The target is a SIP domain-containing protein from Microbacterium, possibly a single domain of it.

Target sequence: MSAERHPVRPHFLLVGDSTDLPAIRRMLERLPVAAYGQVFVEIASRVQIQRFEVPEGVSLTWLLRDGVGDGAARRMAPRGECVVRAVHAWFDEWMFEGGQQAPRVVWIGCSASPRVSRLHRELRARFPLLGGDDRHAPVRGA

The site is a nonpolar patch formed by strands, a helix and nearby loops, with charged residues around it. The binder is a 74-residue minibinder.

Starting sequence: PRVLERVEFRDPDGETWTVDLQEADDPPYGRVRRGPLGAPDADAEIVTLPEPDAIMLAWSLALTALAAEARREA

Modelled complex:
């Protein structure tokens, strides 16, 4: 390992729902040692929480669909809504169209949700190198 | 140019991808190659990108392939 090298630390965003957990587990096992970032997994309720091993620089947050609101105003979020909100917040904080100071690697699952598939398509139009489940079909029948 | 890091994977269509992160004079570049492993470069698609973009493309493709593999094994 060369001390003169300036390794680029990839910044990861991995998002999905419970059907993506096998894929996300494999991804976390393969991330480079220098990886950092966030994993968001949308689940219906806390009973679906599982233990995941994550690299030191990566955090995993469970997005609870039944945890939206408080008290009497609590509601069950539609599938994909928590993912869309988390992705928007992350992009607002980190993704700039004028260029990135670090490689930002995004993978978006939750492909059964039309709202997440629409978000994925809209973001790819702005960020062509964006990753995601290959089942996010184009609206016009690609 | 000196290769700093290489990422290799197979996409869902069976095509092999390699990404060589190369130390260049300035700025660093990544070479993204799609084609049979070991085949001549004339038989492959090759794009040279700034290093951050090459890393983003390589990992985006690798993660997509890992997800497809996970589905096939489930």
């Amino acid at each position: 390992m060369s001390a003169e090298r300036h390794p680029v630390r990839p910044h990861f965003l991995l998002v999905g729902d419970s059907t993506d957990l096998p894929a996300i587990r494999r991804m976390l096992e393969r991330l480079p040692v220098a990886a950092y970032g966030q994993v968001f997994v949308e689940i219906a309720s806390r009973v679906q929480i599982q233990r995941f091993e994550v690299p030191e620089g990566v955090s995993l947050t469970w997005l609870l669909r039944d945890g939206v609101g408080d008290g009497a105003a609590r509601r069950m979020a539609p599938r994909g809504e928590c993912v869309v909100r988390a992705v928007h917040a992350w992009f607002d904080e980190w993704m700039f169209e004028g260029g990135q100071q670090a490689p930002r690697v995004v993978w978006i699952g939750c492909s059964a949700s039309p709202r997440v598939s629409r978000l994925h398509r809209e973001l790819r139009a702005r960020f062509p190198l964006l990753g995601g489940d290959d089942r996010h079909a184009p609206v016009r029948g690609a | 140019p000196r290769v700093l890091e290489r990422v290799e994977f197979r996409d869902p269509d069976g095509e092999t991808w390699t990404v060589d992160l190369q130390e260049a004079d300035d700025p660093p570049y990544g070479r993204v190659r799609r084609g049979p492993l070991g085949a001549p470069d004339a038989d492959a698609e090759i794009v040279t990108l700034p290093e951050p973009d090459a890393i983003m493309l390589a990992w985006s493709l690798a993660l997509t392939a890992l997800a497809a593999e996970a589905r096939r094994e489930a």

The starting binder meets the site mainly through one helix. Its Trp59 and Leu63 face target residues including Phe12, Met27, Val105 and Trp107, while its Arg71 and Glu73 form salt bridges near the helix end. All structures and outcomes here are model predictions, and experiments might show something different.

## Candidate 1: D11G and T64A

Binder Asp11, in the first strand, has no lasting target contact. Thr64, in the binder helix, hydrogen-bonds to the backbone of target Gly132 and rests against Asp134. As a result of D11G and T64A, predicted affinity is neither gained nor lost, and the start remains the running best. Ala64 only grazes target Trp107, which suggests that the threonine's hydrogen bond is dispensable.

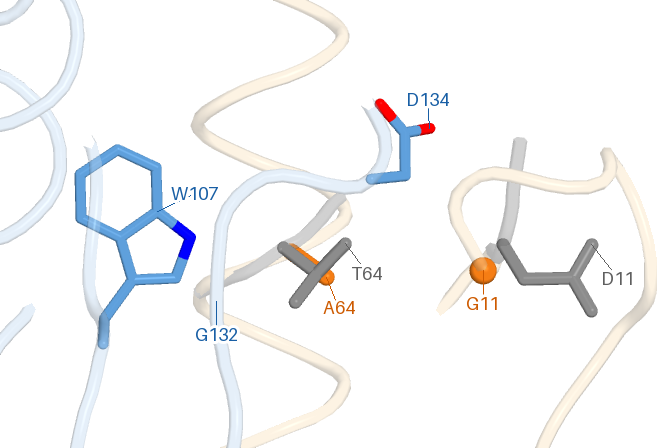
T64A and D11G with target Trp107, Gly132 and Asp134; in close-ups, old side chains are gray, new ones orange and target residues blue. Here and below, any dashes link polar atoms that lie close in one sampled model; the description keeps to bonds found in a majority of the models.

## Candidate 2: R2K and E51F

Binder Arg2 sits in a loop without a steady target partner, and Glu51, early in the helix, brushes target Val8. With R2K and E51F present, the binder's grip is predicted to stay about the same, and neither edit is kept. Lys2 remains unengaged. Phe51 settles against target Val8 while binder Ile55 loses that contact, so one contact may simply replace another.

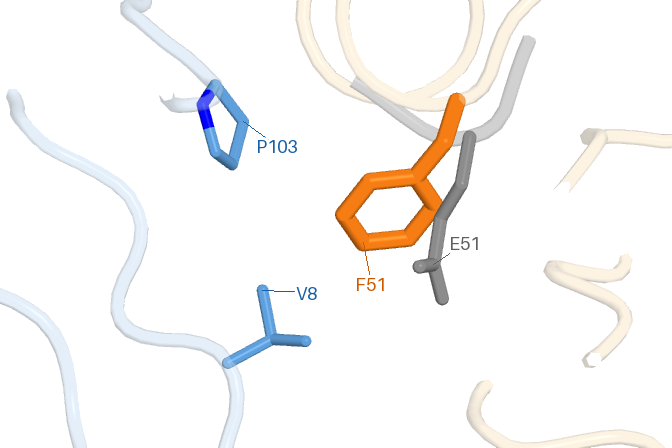
E51F with target Val8 and Pro103.

## Candidate 3: M56V and R71E

In the binder helix, Met56 lies against target Pro103, Arg104 and Leu129. Binder Arg71 forms salt bridges with target Asp133 and Asp134, close to the like-charged Arg135. As for M56V and R71E, the binder ends up binding worse in the model, and both are dropped.

Val56 reaches only target Pro103, Glu71 finds no steady partner, and the binder shifts, losing further contacts with target Leu129. Both the shorter side chain and the reversed charge could contribute.

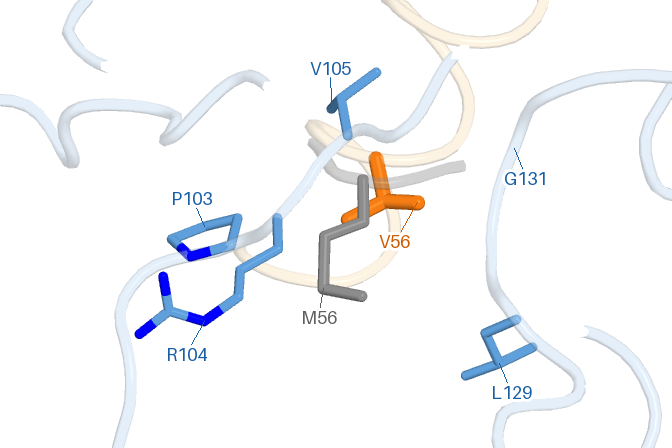
M56V with target Pro103, Arg104 and Leu129.

## Candidate 4: P52K and E69P

Binder Pro52, early in the helix, touches target Pro103, while binder Glu69, late in it, grazes target Arg26. Given P52K and E69P, the candidate is expected to fall short of the running best in binding, and it is set aside.

Lys52 keeps the Pro103 contact, but Pro69 has no steady partner, and binder Thr64, Ala70 and Arg71 all give up contacts. Proline lacks a backbone amide hydrogen, so it may distort this end of the helix.

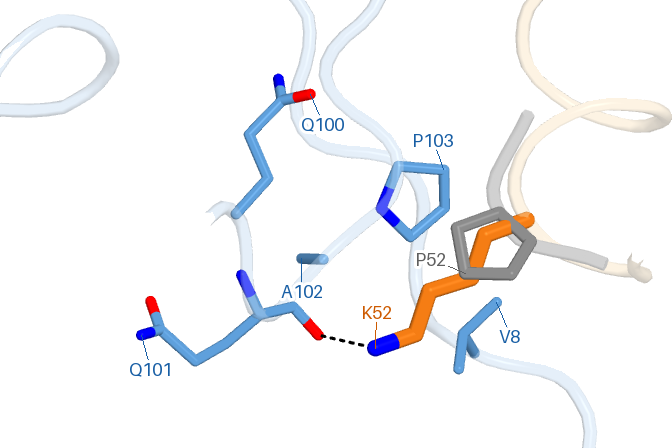
P52K with target Val8, Ala102 and Pro103.

## Candidate 5: I55V and T64P

In the binder helix, Ile55 nestles among target Val8, Pro10 and Pro103, and Thr64 meets target Gly132 and Asp134. The I55V and T64P edits greatly boost predicted affinity, and this candidate becomes the running best.

Val55 keeps the same partners, while Pro64 lies against target Trp107. Binder Leu4, Leu21 and Glu51 now reach target Pro7, although some contacts early in the helix are lost. Proline's ring can sit well on an aromatic face, which may outweigh its cost to the helix here, but neither edit is tested alone.

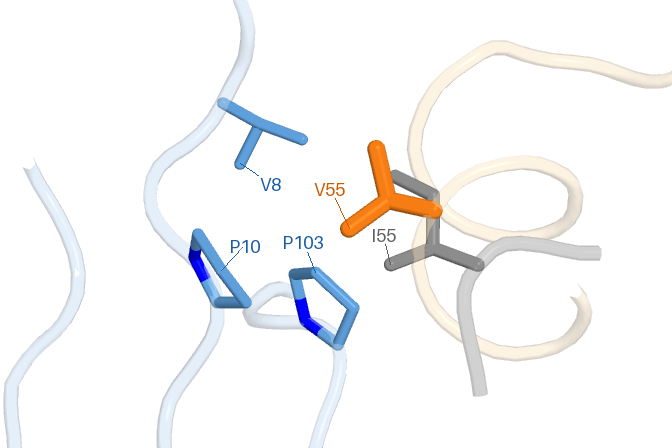
I55V with target Val8, Pro10 and Pro103.

## Candidate 6: W59I and S60I

Binder Trp59, mid-helix, spans target Phe12, Arg30, Leu31, Pro32 and Val105. Its neighbor Ser60 skims target Val105 and Leu129. As a result of W59I and S60I, much predicted affinity is lost, and the running best stands. The model cannot place the binder reliably, so new contacts are unknown. Isoleucine probably cannot cover the surface that tryptophan's broad ring does, though S60I may also matter.

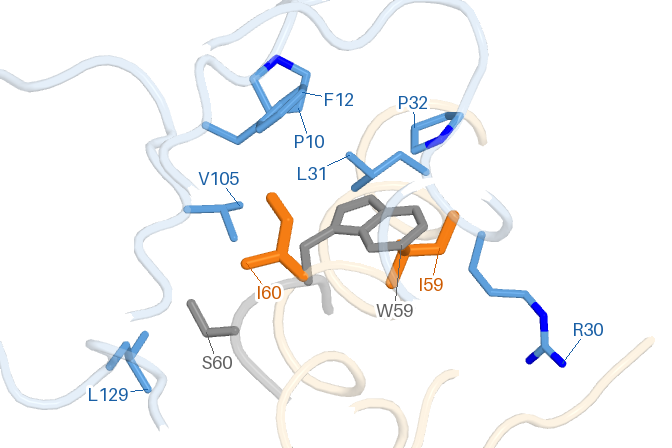
W59I and S60I with target Phe12, Leu31, Pro32, Val105 and Leu129.

## Candidate 7: E23A and L66Q

Binder Glu23, in the second strand, makes a backbone hydrogen bond to target Arg5. Leu66, in the binder helix, leans on target Arg26, Met27 and Arg30. With E23A and L66Q present, the binder's hold is predicted to loosen sharply, so both are dropped. No dependable bound arrangement emerges. Methionine and the aliphatic stems of arginines offer a greasy surface, which a polar amide may suit poorly.

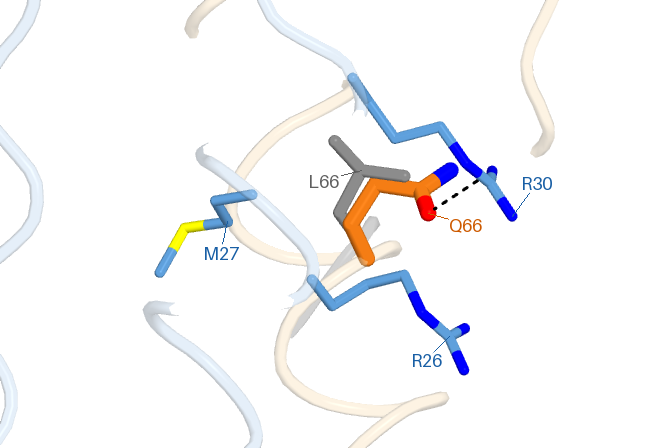
L66Q with target Arg26, Met27 and Arg30.

## Candidate 8: L21M and L66N

Binder Leu21, in the second strand, touches target Pro7, and binder Leu66 again starts against target Arg26, Met27 and Arg30. As for L21M and L66N, the binder ends up binding far worse in the prediction, and neither is kept. Its placement is too uncertain to read contacts. Asparagine is polar and shorter than glutamine, so lost nonpolar packing at position 66 is a plausible shared cause.

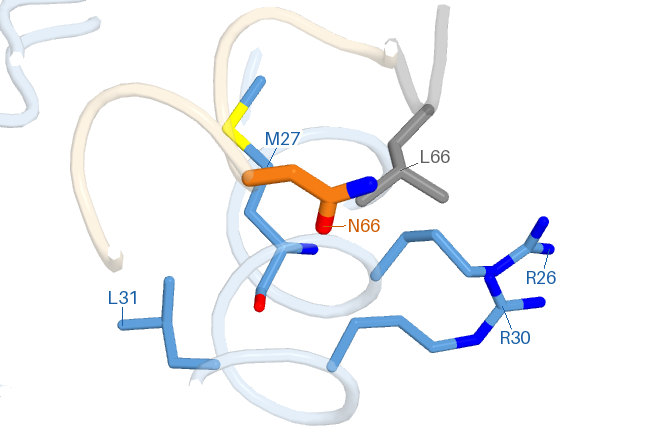
L66N, overlaid on the earlier design's pose, with target Arg26, Met27, Arg30 and Leu31.

## Candidate 9: W59F and E73Y

Binder Trp59 covers the patch around target Phe12 and Val105, while Glu73, at the end of the binder helix, pairs with target Arg26. Given W59F and E73Y, the candidate is expected to bind far less well than the running best, which stays. The model settles on no trustworthy complex. A smaller aromatic ring may be insufficient at position 59, but the removal of Glu73's charge clouds that reading.

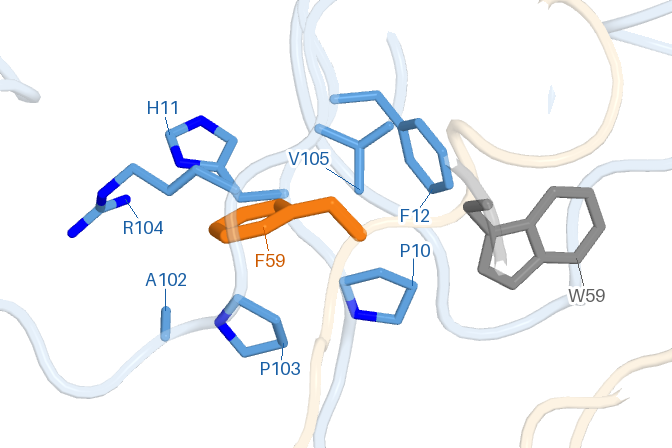
W59F, overlaid on the earlier design's pose, with target Pro10, Phe12, Pro103 and Val105.

## Candidate 10: L66K and R71Y

Binder Leu66 sits against target Met27, Arg26 and Arg30, and binder Arg71 pairs with target Asp133 and Asp134. The L66K and R71Y edits severely compromise predicted affinity and are discarded. The binder's position is again unresolved. Lysine would bring a positive charge beside the target arginines, and tyrosine cannot form the old salt bridges, so either could be costly.

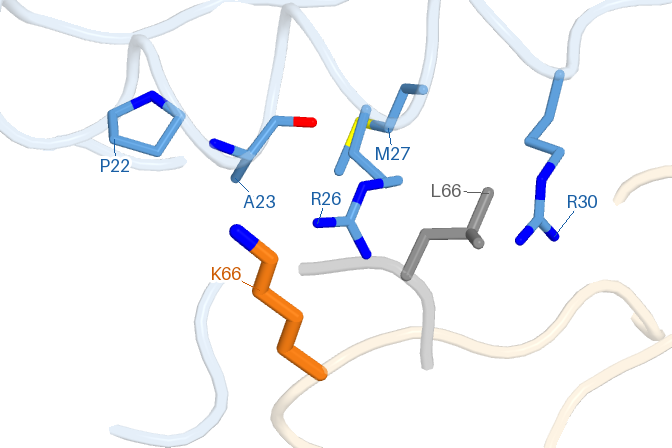
L66K, overlaid on the earlier design's pose, with target Arg26, Met27 and Arg30.

## Candidate 11: E51D and P64D

In the running best, binder Glu51 forms a salt bridge with target Arg5, touches Pro7 and Val8, and hydrogen-bonds to the Val8 backbone. Binder Pro64 rests on target Trp107. As a result of E51D and P64D, a great deal of computed affinity is lost, and neither carries forward.

The binder shifts and Asp51 disengages. Asp64 hydrogen-bonds to target Trp107 and the Gly132 backbone, but those bonds may not repay the cost of taking a charge out of water.

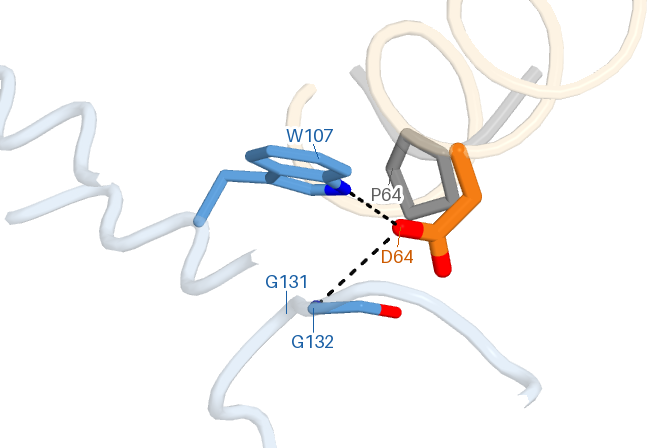
P64D with target Trp107, Gly131 and Gly132.

## Candidate 12: L63F and P64S

Binder Leu63, mid-helix, fits among target Phe12, Met27 and Trp107, and binder Pro64 shares Trp107. With L63F and P64S in place, the modelled hold loosens greatly, leaving the running best unchanged.

Phe63 additionally reaches target Leu14, Leu31 and Val105, while Ser64 only brushes target Trp107 and Gly132. Wider contact need not mean a better fit: the larger ring may crowd the site, or the missing proline may dominate.

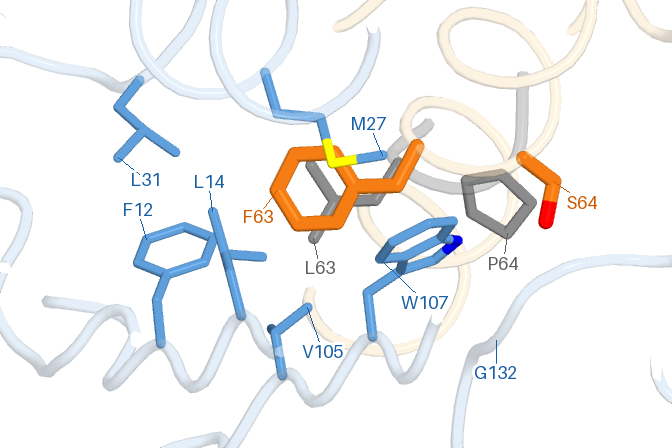
L63F and P64S with target Phe12, Leu14, Met27, Leu31, Val105 and Trp107.

## Candidate 13: E69Q and A70Y

Late in the binder helix, Glu69 forms a salt bridge with target Arg26, and Ala70 touches target Pro22 and Ala23. As for E69Q and A70Y, the binder is predicted to bind about as well as before, and the edits are not kept.

Gln69 has no steady partner, and Tyr70 lies along target Pro22 and Arg26. Binder Trp59 and Leu63 lose target Phe12, while contacts appear with target Leu31, Leu129 and Arg135. These gains and losses may roughly cancel.

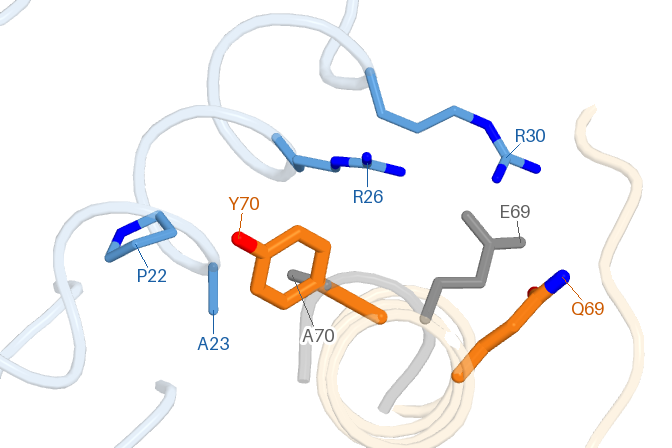
A70Y and E69Q with target Pro22, Ala23, Arg26 and Arg30.

## Candidate 14: E5W and E51L

Binder Glu5, in the first strand, grazes target Pro7 and Pro32, while binder Glu51 engages target Arg5, Pro7 and Val8. Given E5W and E51L, the candidate is expected to surpass the running best in binding, and it takes over that role.

Trp5 only skims target Pro32, and Leu51 rests on target Val8. Binder Met56, Ala70 and Ala74 gain contacts with target Leu129, Arg26 and Pro22, respectively, while binder Leu4 and Leu21 leave target Pro7. The helix may seat better overall, but the contacts at the edited positions do not explain the gain.

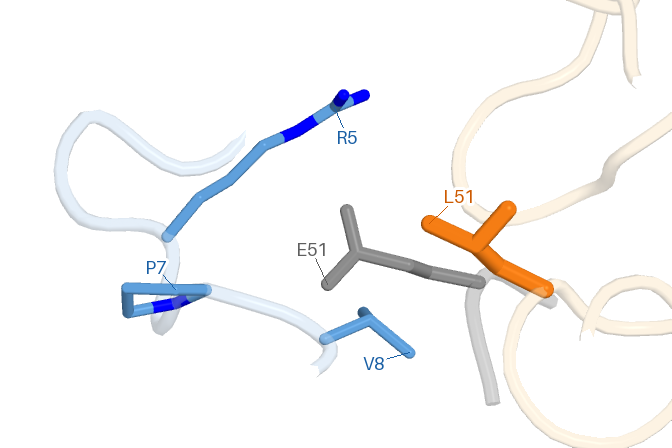
E51L with target Arg5, Pro7 and Val8.

## Candidate 15: V55P and E69A

Binder Val55 sits among target Val8, Pro10 and Pro103, and binder Glu69 now pairs with target Arg26 and Arg30. The V55P and E69A edits badly compromise predicted affinity and are dropped. The model gives no reliable placement. Proline may disturb the helix here, and alanine removes a charge that complements the arginines; the two effects cannot be separated.

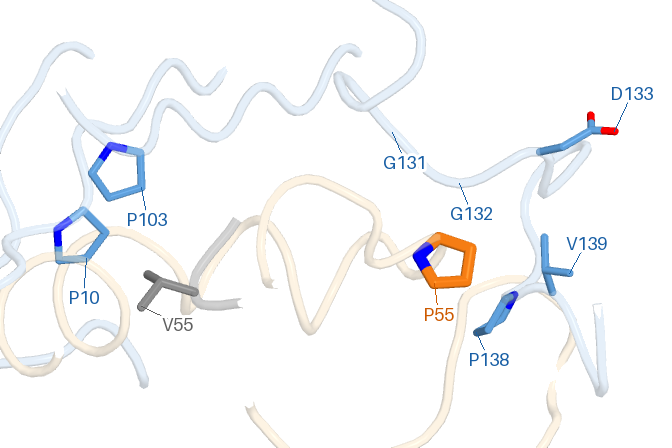
V55P, overlaid on the earlier design's pose, with target Pro10, Pro103, Gly132 and Pro138.

## Candidate 16: L63A and A67H

Binder Leu63 contacts target Phe12, Met27 and Trp107, and binder Ala67, a turn later, also meets Trp107. As a result of L63A and A67H, predicted affinity falls steeply, and the running best stays.

Ala63 no longer reaches target Phe12, while His67 extends to target Ala23 and Asp133. The binder shifts, and its Pro64 leaves target Trp107. A gap at position 63 and added bulk at 67 may together unseat the helix.

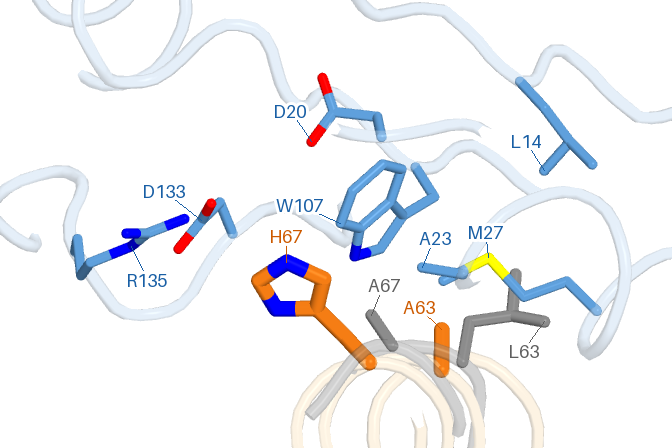
A67H and L63A with target Ala23, Met27, Trp107 and Asp133.

## The resulting design

The overall best is candidate 14, which carries E5W, E51L, I55V and T64P. It is predicted to bind far better than the start, with a confidently modelled interface.

Final sequence: PRVLWRVEFRDPDGETWTVDLQEADDPPYGRVRRGPLGAPDADAEIVTLPLPDAVMLAWSLALPALAAEARREA

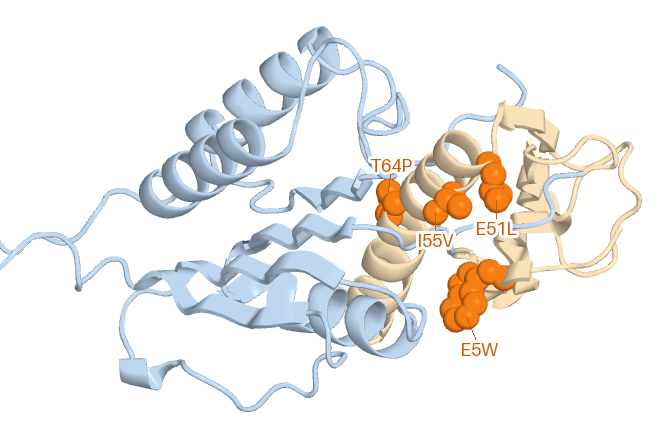
The whole final complex, with the target pale blue, the binder pale orange and side chains that differ from the start as orange spheres.

## What this target wants

The predictions favor a helix with a closely fitted nonpolar face, though all edits come in pairs and preferences at single positions are inferences. At the center, they favor a broad aromatic, binder Trp59, over target Phe12, Leu31, Pro32 and Val105, with medium aliphatic side chains, binder Leu63 and Leu66, around target Met27. Compact binder Pro64 and Ala67 suit target Trp107.

Early in the helix, nonpolar binder Leu51, Val55 and Met56 cover target Val8, Pro10, Pro103 and Leu129. At the other end, acidic binder Glu69 and Glu73 complement the target's Arg26 and Arg30 region, although losing Glu69's charge is tolerated alongside A70Y.

The predictions disfavor candidates that shrink binder Trp59 or Met56, make position 66 polar or charged, resize Leu63, enlarge Ala67, or exchange Pro64 for aspartate or serine. New prolines appear to depend on location: proline at 64 accompanies the largest predicted gain, while those at 55 and 69 accompany losses.